# Side-chain requirements of a minibinder for an Imm1 family immunity protein

The site on this Imm1 family immunity protein from Allokutzneria places aromatic and aliphatic side chains among numerous acidic ones. A binder has to cover the nonpolar surface while accommodating the charged and polar groups around it. All structures and binding outcomes described here come from computation, and none has been measured experimentally.

Target sequence: MTIAHVWYDVKQPGADVRDAAGLEALLRHYATSGEPIVLSVFRECDVEGDQIPEIEMLVGVGRDPRLALIQCGDDGGLWFTLSADTDREGEVFYDYMHNAHYYPSNAEVLLEEVLAAVHEFAVTGKRPDSVAWQAVMR

Starting binder, a helical protein of 66 residues: MSDLEQIFLLAFILRFAIEQGDPDDFIEYLFESLIEYVEELDDDERREMERIVKELYEEWLRRRRR

This is the structural model for those sequences.
Amino acid sequence: MTIAHVWYDVKQPGADVRDAAGLEALLRHYATSGEPIVLSVFRECDVEGDQIPEIEMLVGVGRDPRLALIQCGDDGGLWFTLSADTDREGEVFYDYMHNAHYYPSNAEVLLEEVLAAVHEFAVTGKRPDSVAWQAVMR
Amino acid sequence: MSDLEQIFLLAFILRFAIEQGDPDDFIEYLFESLIEYVEELDDDERREMERIVKELYEEWLRRRRR
């Protein structure tokens, strides 16, 4: 039984994840890789039966093994996670599907906070409340 | 996951990229990748997915005009 699909490369099959422990293990695997990558996460129940998901959940891992970030799109707009150190300046690079994505450095939060937030998303299907967010101007 | 399911998930990624106004070269890369998958489908499935790809392309062009 699959609960989520995780995509890291449009040229490769995505990973099918069976439970929350599997999702955590997959994210930790990429977090320790040293390769800053964005993973697209879809819940099975949001896409089964030709449903169109309403929320995009992008998880950035692998730049610093203790840190991660989330980019979430929902009906309120586009959001990045926000560090308690909101004054941290600069940008960080992540590779999303072989394309450069740059995020403000203050979007990176603790990996453990991102893991908890992704677990919350897997349960609720909504943008998690367990992390702070900044609205993104596009 | 089936080939068709993979194509639907890639189409979702592409739709989000278009709606969020991601860079044109990224959206073009996603279109090219999606088309490669669609071209490998059997005739009936390919026709249906080509229609979906065309609809996404037309939406992208509309948003570029602003």

Substitutions are always in the binder. Each mutant is compared with the parent, the best design up to that point.

## Helix 1 and the adjoining loop

The first mutant, L9→A/I13→T/F16→L, shrinks side chains along helix 1. In the parent, L9 lies against target H5, W7, F42 and V47, I13 against target F42, and F16 along target P53 to E56. Predicted binding is reduced, and the parent is kept. The mutant cannot be placed reliably on the target, so lost nonpolar packing is only a tentative explanation.

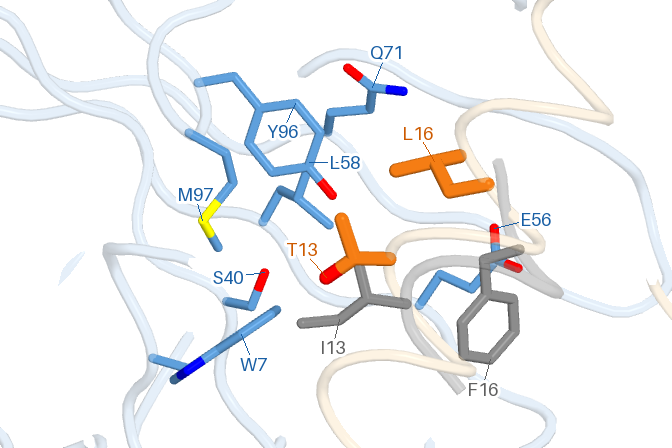
F16→L and I13→T near target W7, S40 and E56, with old side chains in gray, new ones in orange and target residues in blue. Each close-up shows one of several predicted models, with close polar atoms joined by dashes; some don't hold up in repeat predictions, and the text doesn't count them.

Q20→D replaces a helix 1 amide that hydrogen-bonds to target E56. It is predicted to stabilize the complex greatly, and this mutant becomes the parent. D20 hydrogen-bonds to target Q71 and rests against L78. These contacts may outweigh the like charge of nearby target E56, though they do not clearly account for so large a gain.

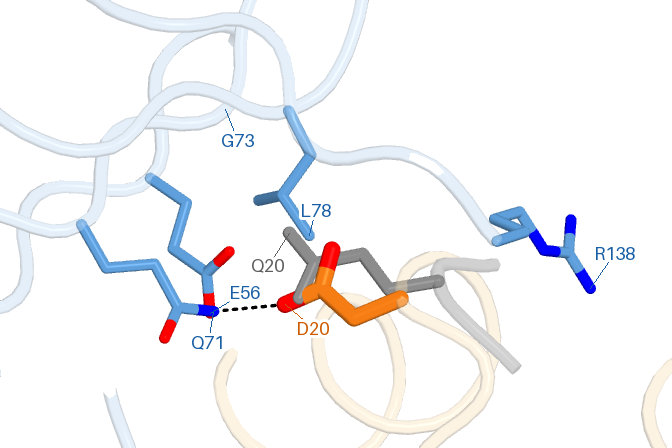
Q20→D with target E56, Q71, L78 and R138.

D22→E lengthens a loop residue that only grazes target H101. Predicted binding is improved, and the substitution is carried forward. E22 lies against target H101 and hydrogen-bonds to both it and N99, suggesting that the extra methylene brings the carboxylate within reach. The gain comes even though binder D20 loses its bond to target Q71.

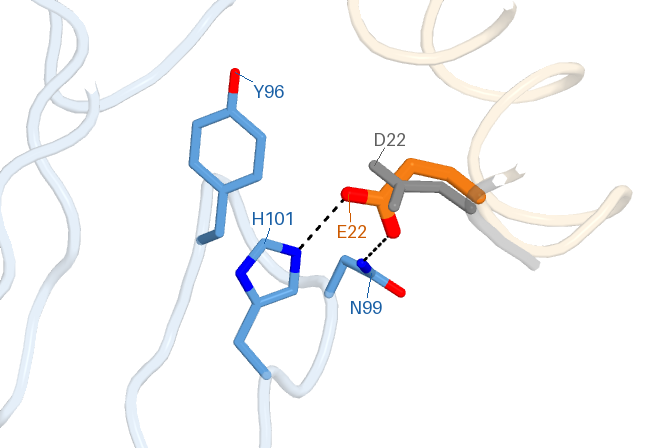
D22→E with target Y96, N99 and H101.

L14→V alters a helix 1 position that has no persistent contact with the target. The substitution is predicted to be neutral and is not adopted. Valine also stays clear of the interface, which probably explains the indifference.

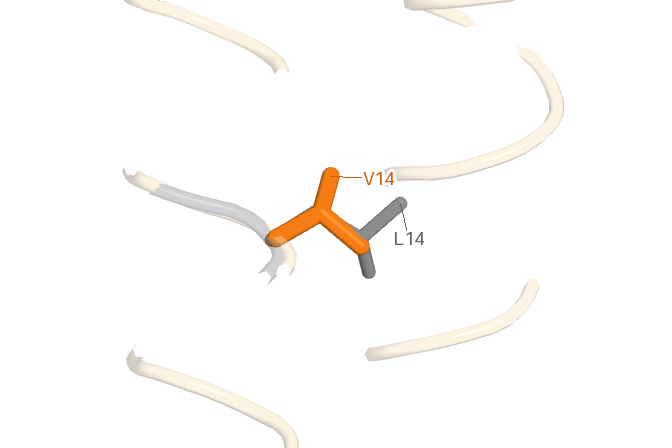
L14→V, with no target residue near enough to be drawn.

F16→H puts a smaller, more polar ring in place of the phenyl group that spans target P53, E54, I55 and E56. The mutant is expected to be a much weaker binder and is discarded. H16 touches only target E56, so the broad coverage of this stretch appears to matter.

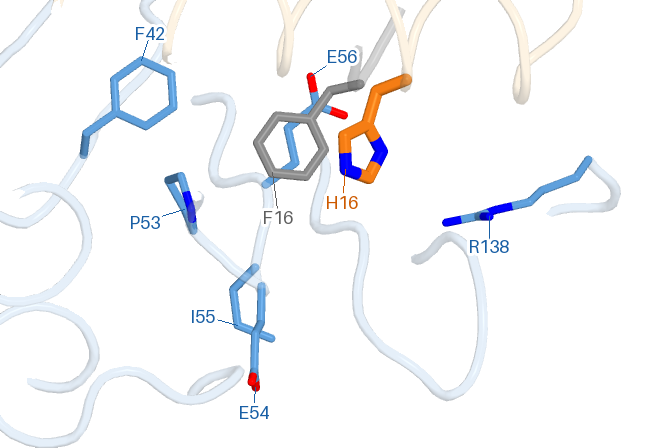
F16→H with target F42 and P53 to E56.

## Contacts across the binder's helices

In M1→F/E22→D/F26→Y, the original M1 contacts target H5 and D16, E22 bonds to target N99 and H101, and F26 of helix 2 covers target Y96, M97 and N99. The predicted effect is strongly negative, and the parent stands. No reliable binding mode emerges. Shortening residue 22 reverses an earlier gain, but its share of the loss is unknown.

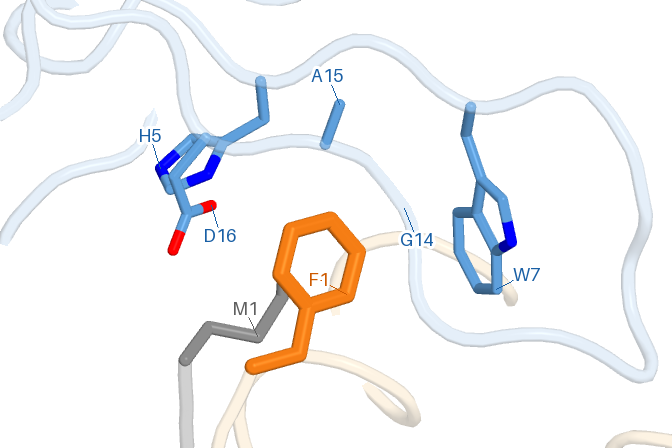
M1→F with target H5, W7 and D16.

Q6→A/F16→N/F26→N removes a glutamine lying on target W7, along with the rings on target P53 to E56 and on Y96, M97 and N99. The combination is predicted to destabilize the complex severely and is dropped. A6 still meets target W7, but N16 retains only E56 and N26 only N99. The lost aromatic surface is a plausible cause, although the substitutions are not separated.

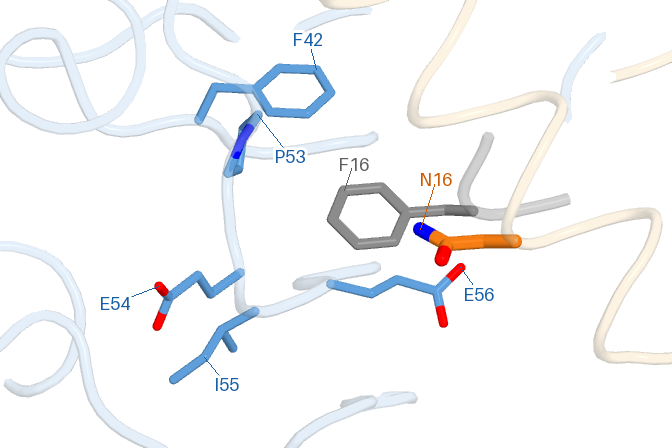
F16→N with target F42 and P53 to E56.

S33→G deletes a helix 2 hydroxyl that hydrogen-bonds to target K11. Predicted binding is reduced, so serine stays. G33 hardly reaches the lysine, and the missing bond and glycine's poor helix propensity could both contribute.

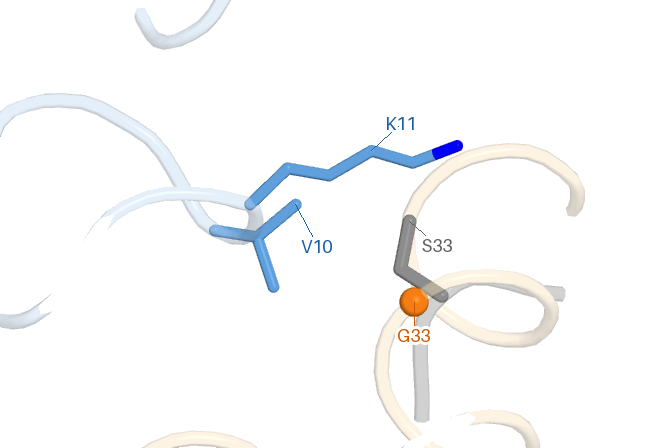
S33→G with target V10 and K11.

L9→I/F12→A/I52→M involves helices 1 and 3. L9 sits on target H5, W7, F42 and V47, and F12 on target F42, V47, I52 and P53, while the binder's own I52 has no lasting target contact. This mutant is expected to be a stronger binder and becomes the parent. I9 keeps the leucine's partners, A12 touches target F42 and P53, and M52 reaches target I52. Binder E5 also settles against target V47, near E44. Removing the bulky ring may let the helices seat differently, but no single substitution can be credited.

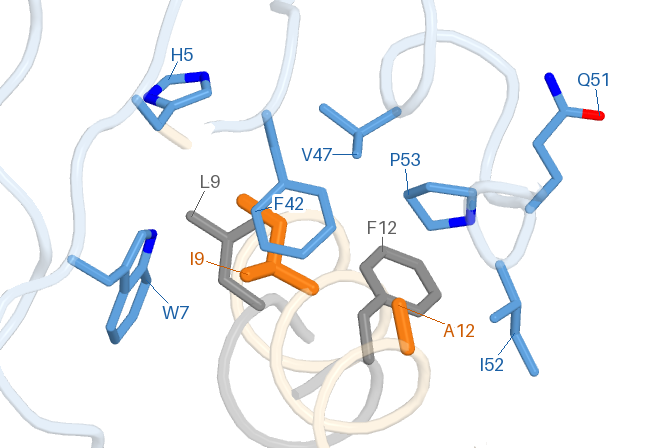
L9→I and F12→A with target H5, W7, F42, V47, I52 and P53.

## The target's E56 and Y96 surfaces

F16→E introduces a carboxylate where the ring now contacts target E54, I55, E56 and G73. The substitution is predicted to be highly deleterious and is rejected. E16 loses that packing and lies close to target E56, while binder D20 leaves target L78. Charge repulsion probably compounds the loss of nonpolar contact.

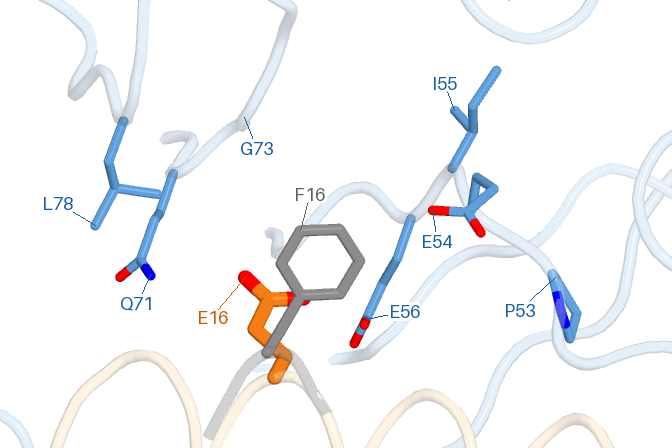
F16→E with target P53 to E56, Q71 and G73.

E22→W exchanges the hydrogen-bonding partner of target N99 and H101 for a large aromatic group. Predicted binding is sharply reduced, and glutamate is retained. W22 lies on target Y96, M97 and N99 without the former hydrogen bonds, and binder F16 shifts toward target L58, Y96 and H101. The indole seems to disturb the fit while failing to replace the polar contacts.

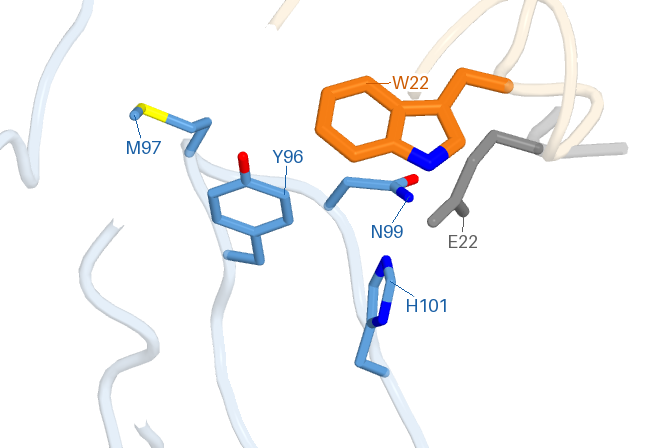
E22→W with target Y96, M97, N99 and H101.

F16→L, now made alone, substitutes an aliphatic group for the ring on target E54, I55, E56 and G73. The predicted effect is negative, and the parent is unchanged. L16 contacts only target E56, as histidine did, but the penalty is smaller than for histidine or glutamate. Nonpolar character therefore seems helpful here, with phenylalanine's size and shape adding to it.

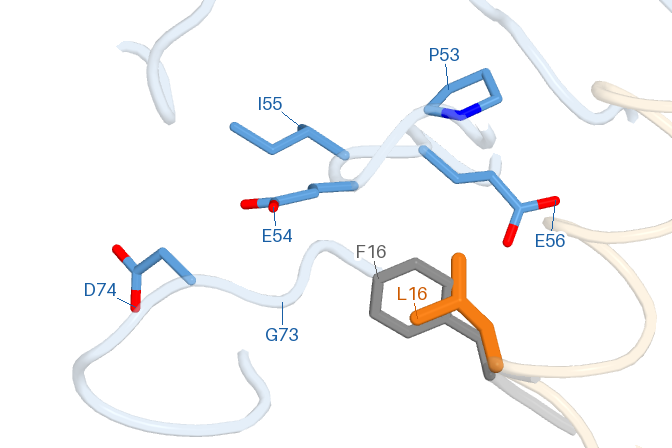
F16→L with target P53 to E56 and G73.

F26→L makes the same exchange at the helix 2 ring that covers target Y96, M97 and N99. It is predicted to destabilize the complex and is not kept. L26 still meets target Y96 and N99 but misses M97, suggesting that leucine covers too little of this patch.

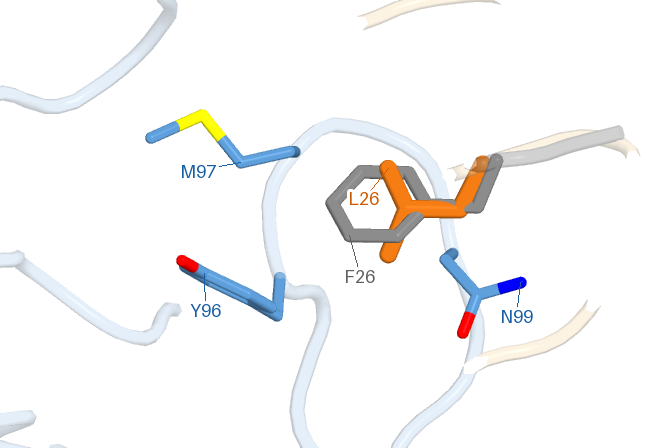
F26→L with target Y96, M97 and N99.

## Around the target's W7 strand and the V10 and I52 loops

Q6→F/A12→N/R15→E changes the glutamine on target W7, the alanine on target F42 and P53, and an arginine that touches target I52 and hydrogen-bonds to the P53 backbone. The mutant is expected to be a far weaker binder and is set aside. F6 adds contacts with target Q12 and P13, and N12 keeps the alanine's partners, but E15 has no stable contact. Losing the backbone bond and adding negative charge beside an acidic loop may both be costly, as may a polar group at position 12.

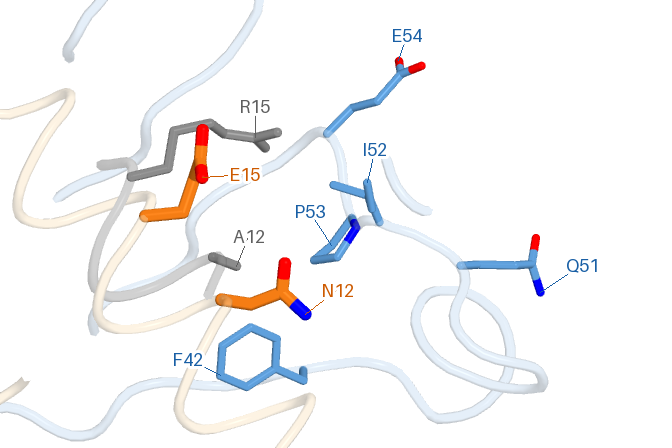
A12→N and R15→E with target F42, I52, P53 and E54.

M1→F/I9→N/F26→A replaces nonpolar residues that contact, in turn, target H5 and W7, the cluster of H5, W7, F42 and V47, and the patch of Y96, M97 and N99. Predicted binding is greatly reduced, so the parent remains. F1 contacts target H5 and D16, N9 hydrogen-bonds to target H5 but loses V47, and A26 reaches only target N99. The new polar contacts apparently cannot offset the lost packing.

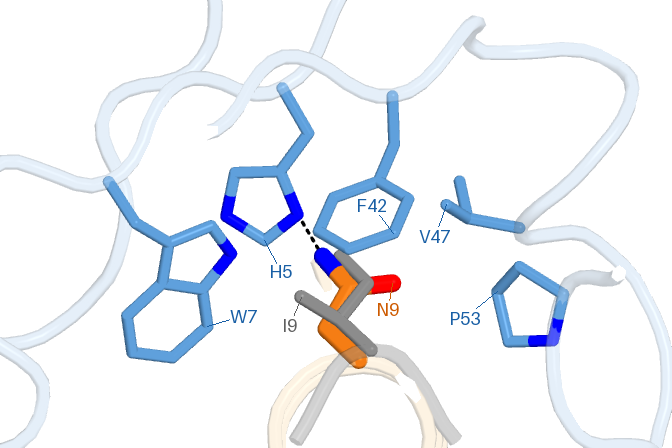
I9→N with target H5, W7, F42 and V47.

F8→E places an acid where a ring rests on target D50, Q51 and I52. Predicted binding is essentially unchanged, and the substitution is not carried forward. E8 gives up that packing and sits near the like charge of target D50, while binder I13 gains contact with target W7 and F16 with target P53. Those gains may compensate, or this loop contact may contribute little.

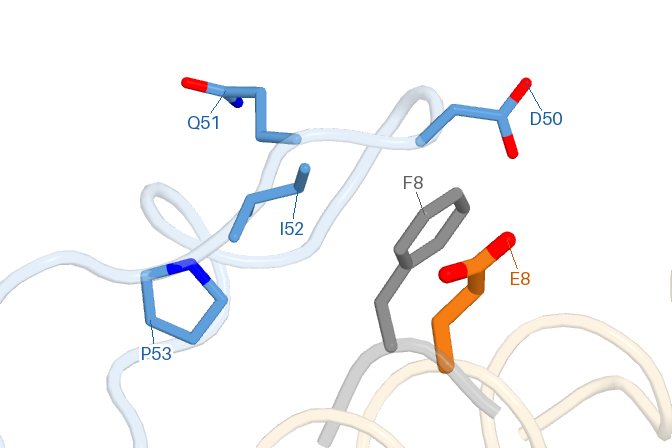
F8→E with target D50, Q51, I52 and P53.

In E5→D/A11→K/E22→H, the parent's E5 touches target V47 near E44, A11 touches target I52, and E22 bonds to target N99 and H101. The set is predicted to be deleterious and is not adopted. D5 only brushes target G49, and K11 forms a salt bridge with target D50. H22 lies on target Y96 and H101 and bonds to N99 but no longer to H101. The salt bridge seems insufficient to cover the combined losses.

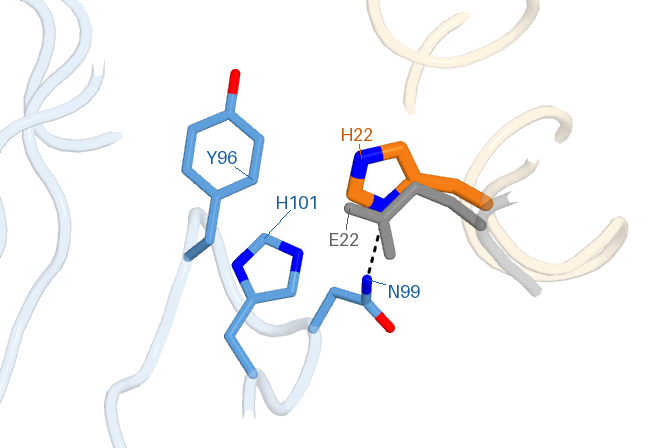
E22→H with target Y96, N99 and H101.

Q6→F/A12→S/E22→Q alters residues facing target W7, target F42 and P53, and target N99 and H101, respectively. The predicted effect is large and negative, and the parent is retained. The new side chains keep the same partners, so their contacts do not explain the result. Elsewhere, binder L10 loses target W7, and S33 and Y37 lose contacts with target V10. The missing charge at position 22 could matter, but it is not isolated.

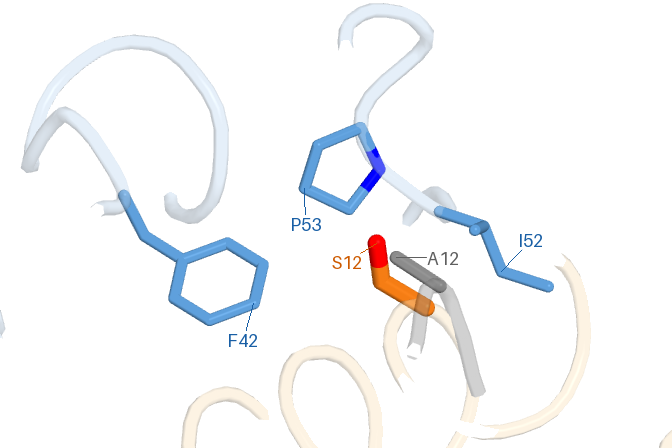
A12→S with target F42, I52 and P53.

Y29→F removes the hydroxyl from a helix 2 tyrosine that hydrogen-bonds to target D9 and lies on V10 and K11. This is predicted to destabilize the complex, so tyrosine stays. F29 preserves the ring's packing but cannot bond to target D9, which points to the hydroxyl as a useful contact.

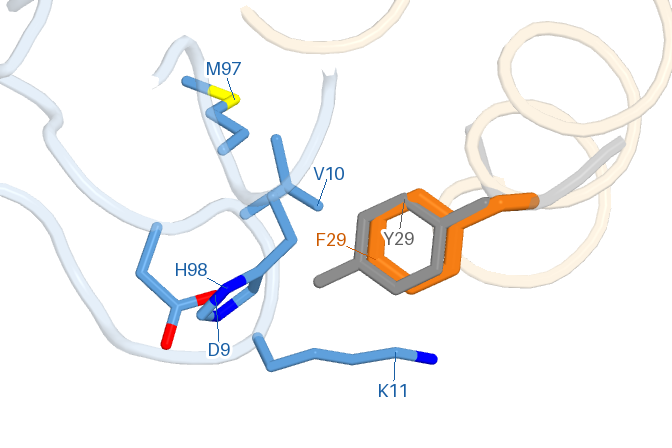
Y29→F with target D9, V10 and K11.

## The assembled interface

The best design carries L9→I/F12→A/Q20→D/D22→E/I52→M and is expected to be a much stronger binder than the starting design.

Final sequence: MSDLEQIFILAAILRFAIEDGEPDDFIEYLFESLIEYVEELDDDERREMERMVKELYEEWLRRRRR

Its interface is modelled with confidence. In this model, binder D20 forms a salt bridge with target R138, which may help explain why an acid is favored so close to target E56.

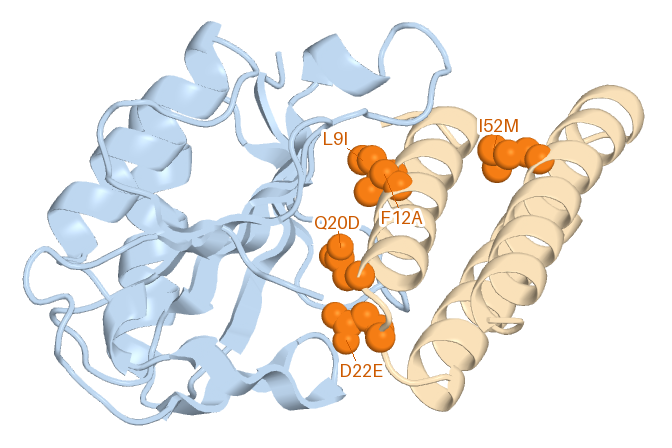
The final complex, with the target in pale blue, the binder in pale orange and side chains that differ from the start as orange spheres.

## What the predictions favor

The predictions favor phenylalanine at binder position 16, against target E54 to E56 and G73, and at position 26, against target Y96, M97 and N99. Specific polar groups complete the interface: aspartate at 20 near target R138, glutamate at 22 for target N99 and H101, a tyrosine hydroxyl at 29 for target D9, and serine at 33 for target K11.

Evidence from combined substitutions is less certain. It supports a branched nonpolar residue at 9 on the target's H5, W7, F42 and V47 cluster, together with alanine at 12 and methionine at 52, and keeping arginine at 15 for the target P53 backbone. Positions 8 and 14 tolerate the replacements tried.

The changes to avoid are smaller, polar or acidic residues at 16, a smaller side chain at 26, a shorter or much bulkier one at 22, and loss of the hydroxyls at 29 and 33. Near this acidic surface, a carboxylate appears most useful where the target offers it a hydrogen-bond donor or a positive charge.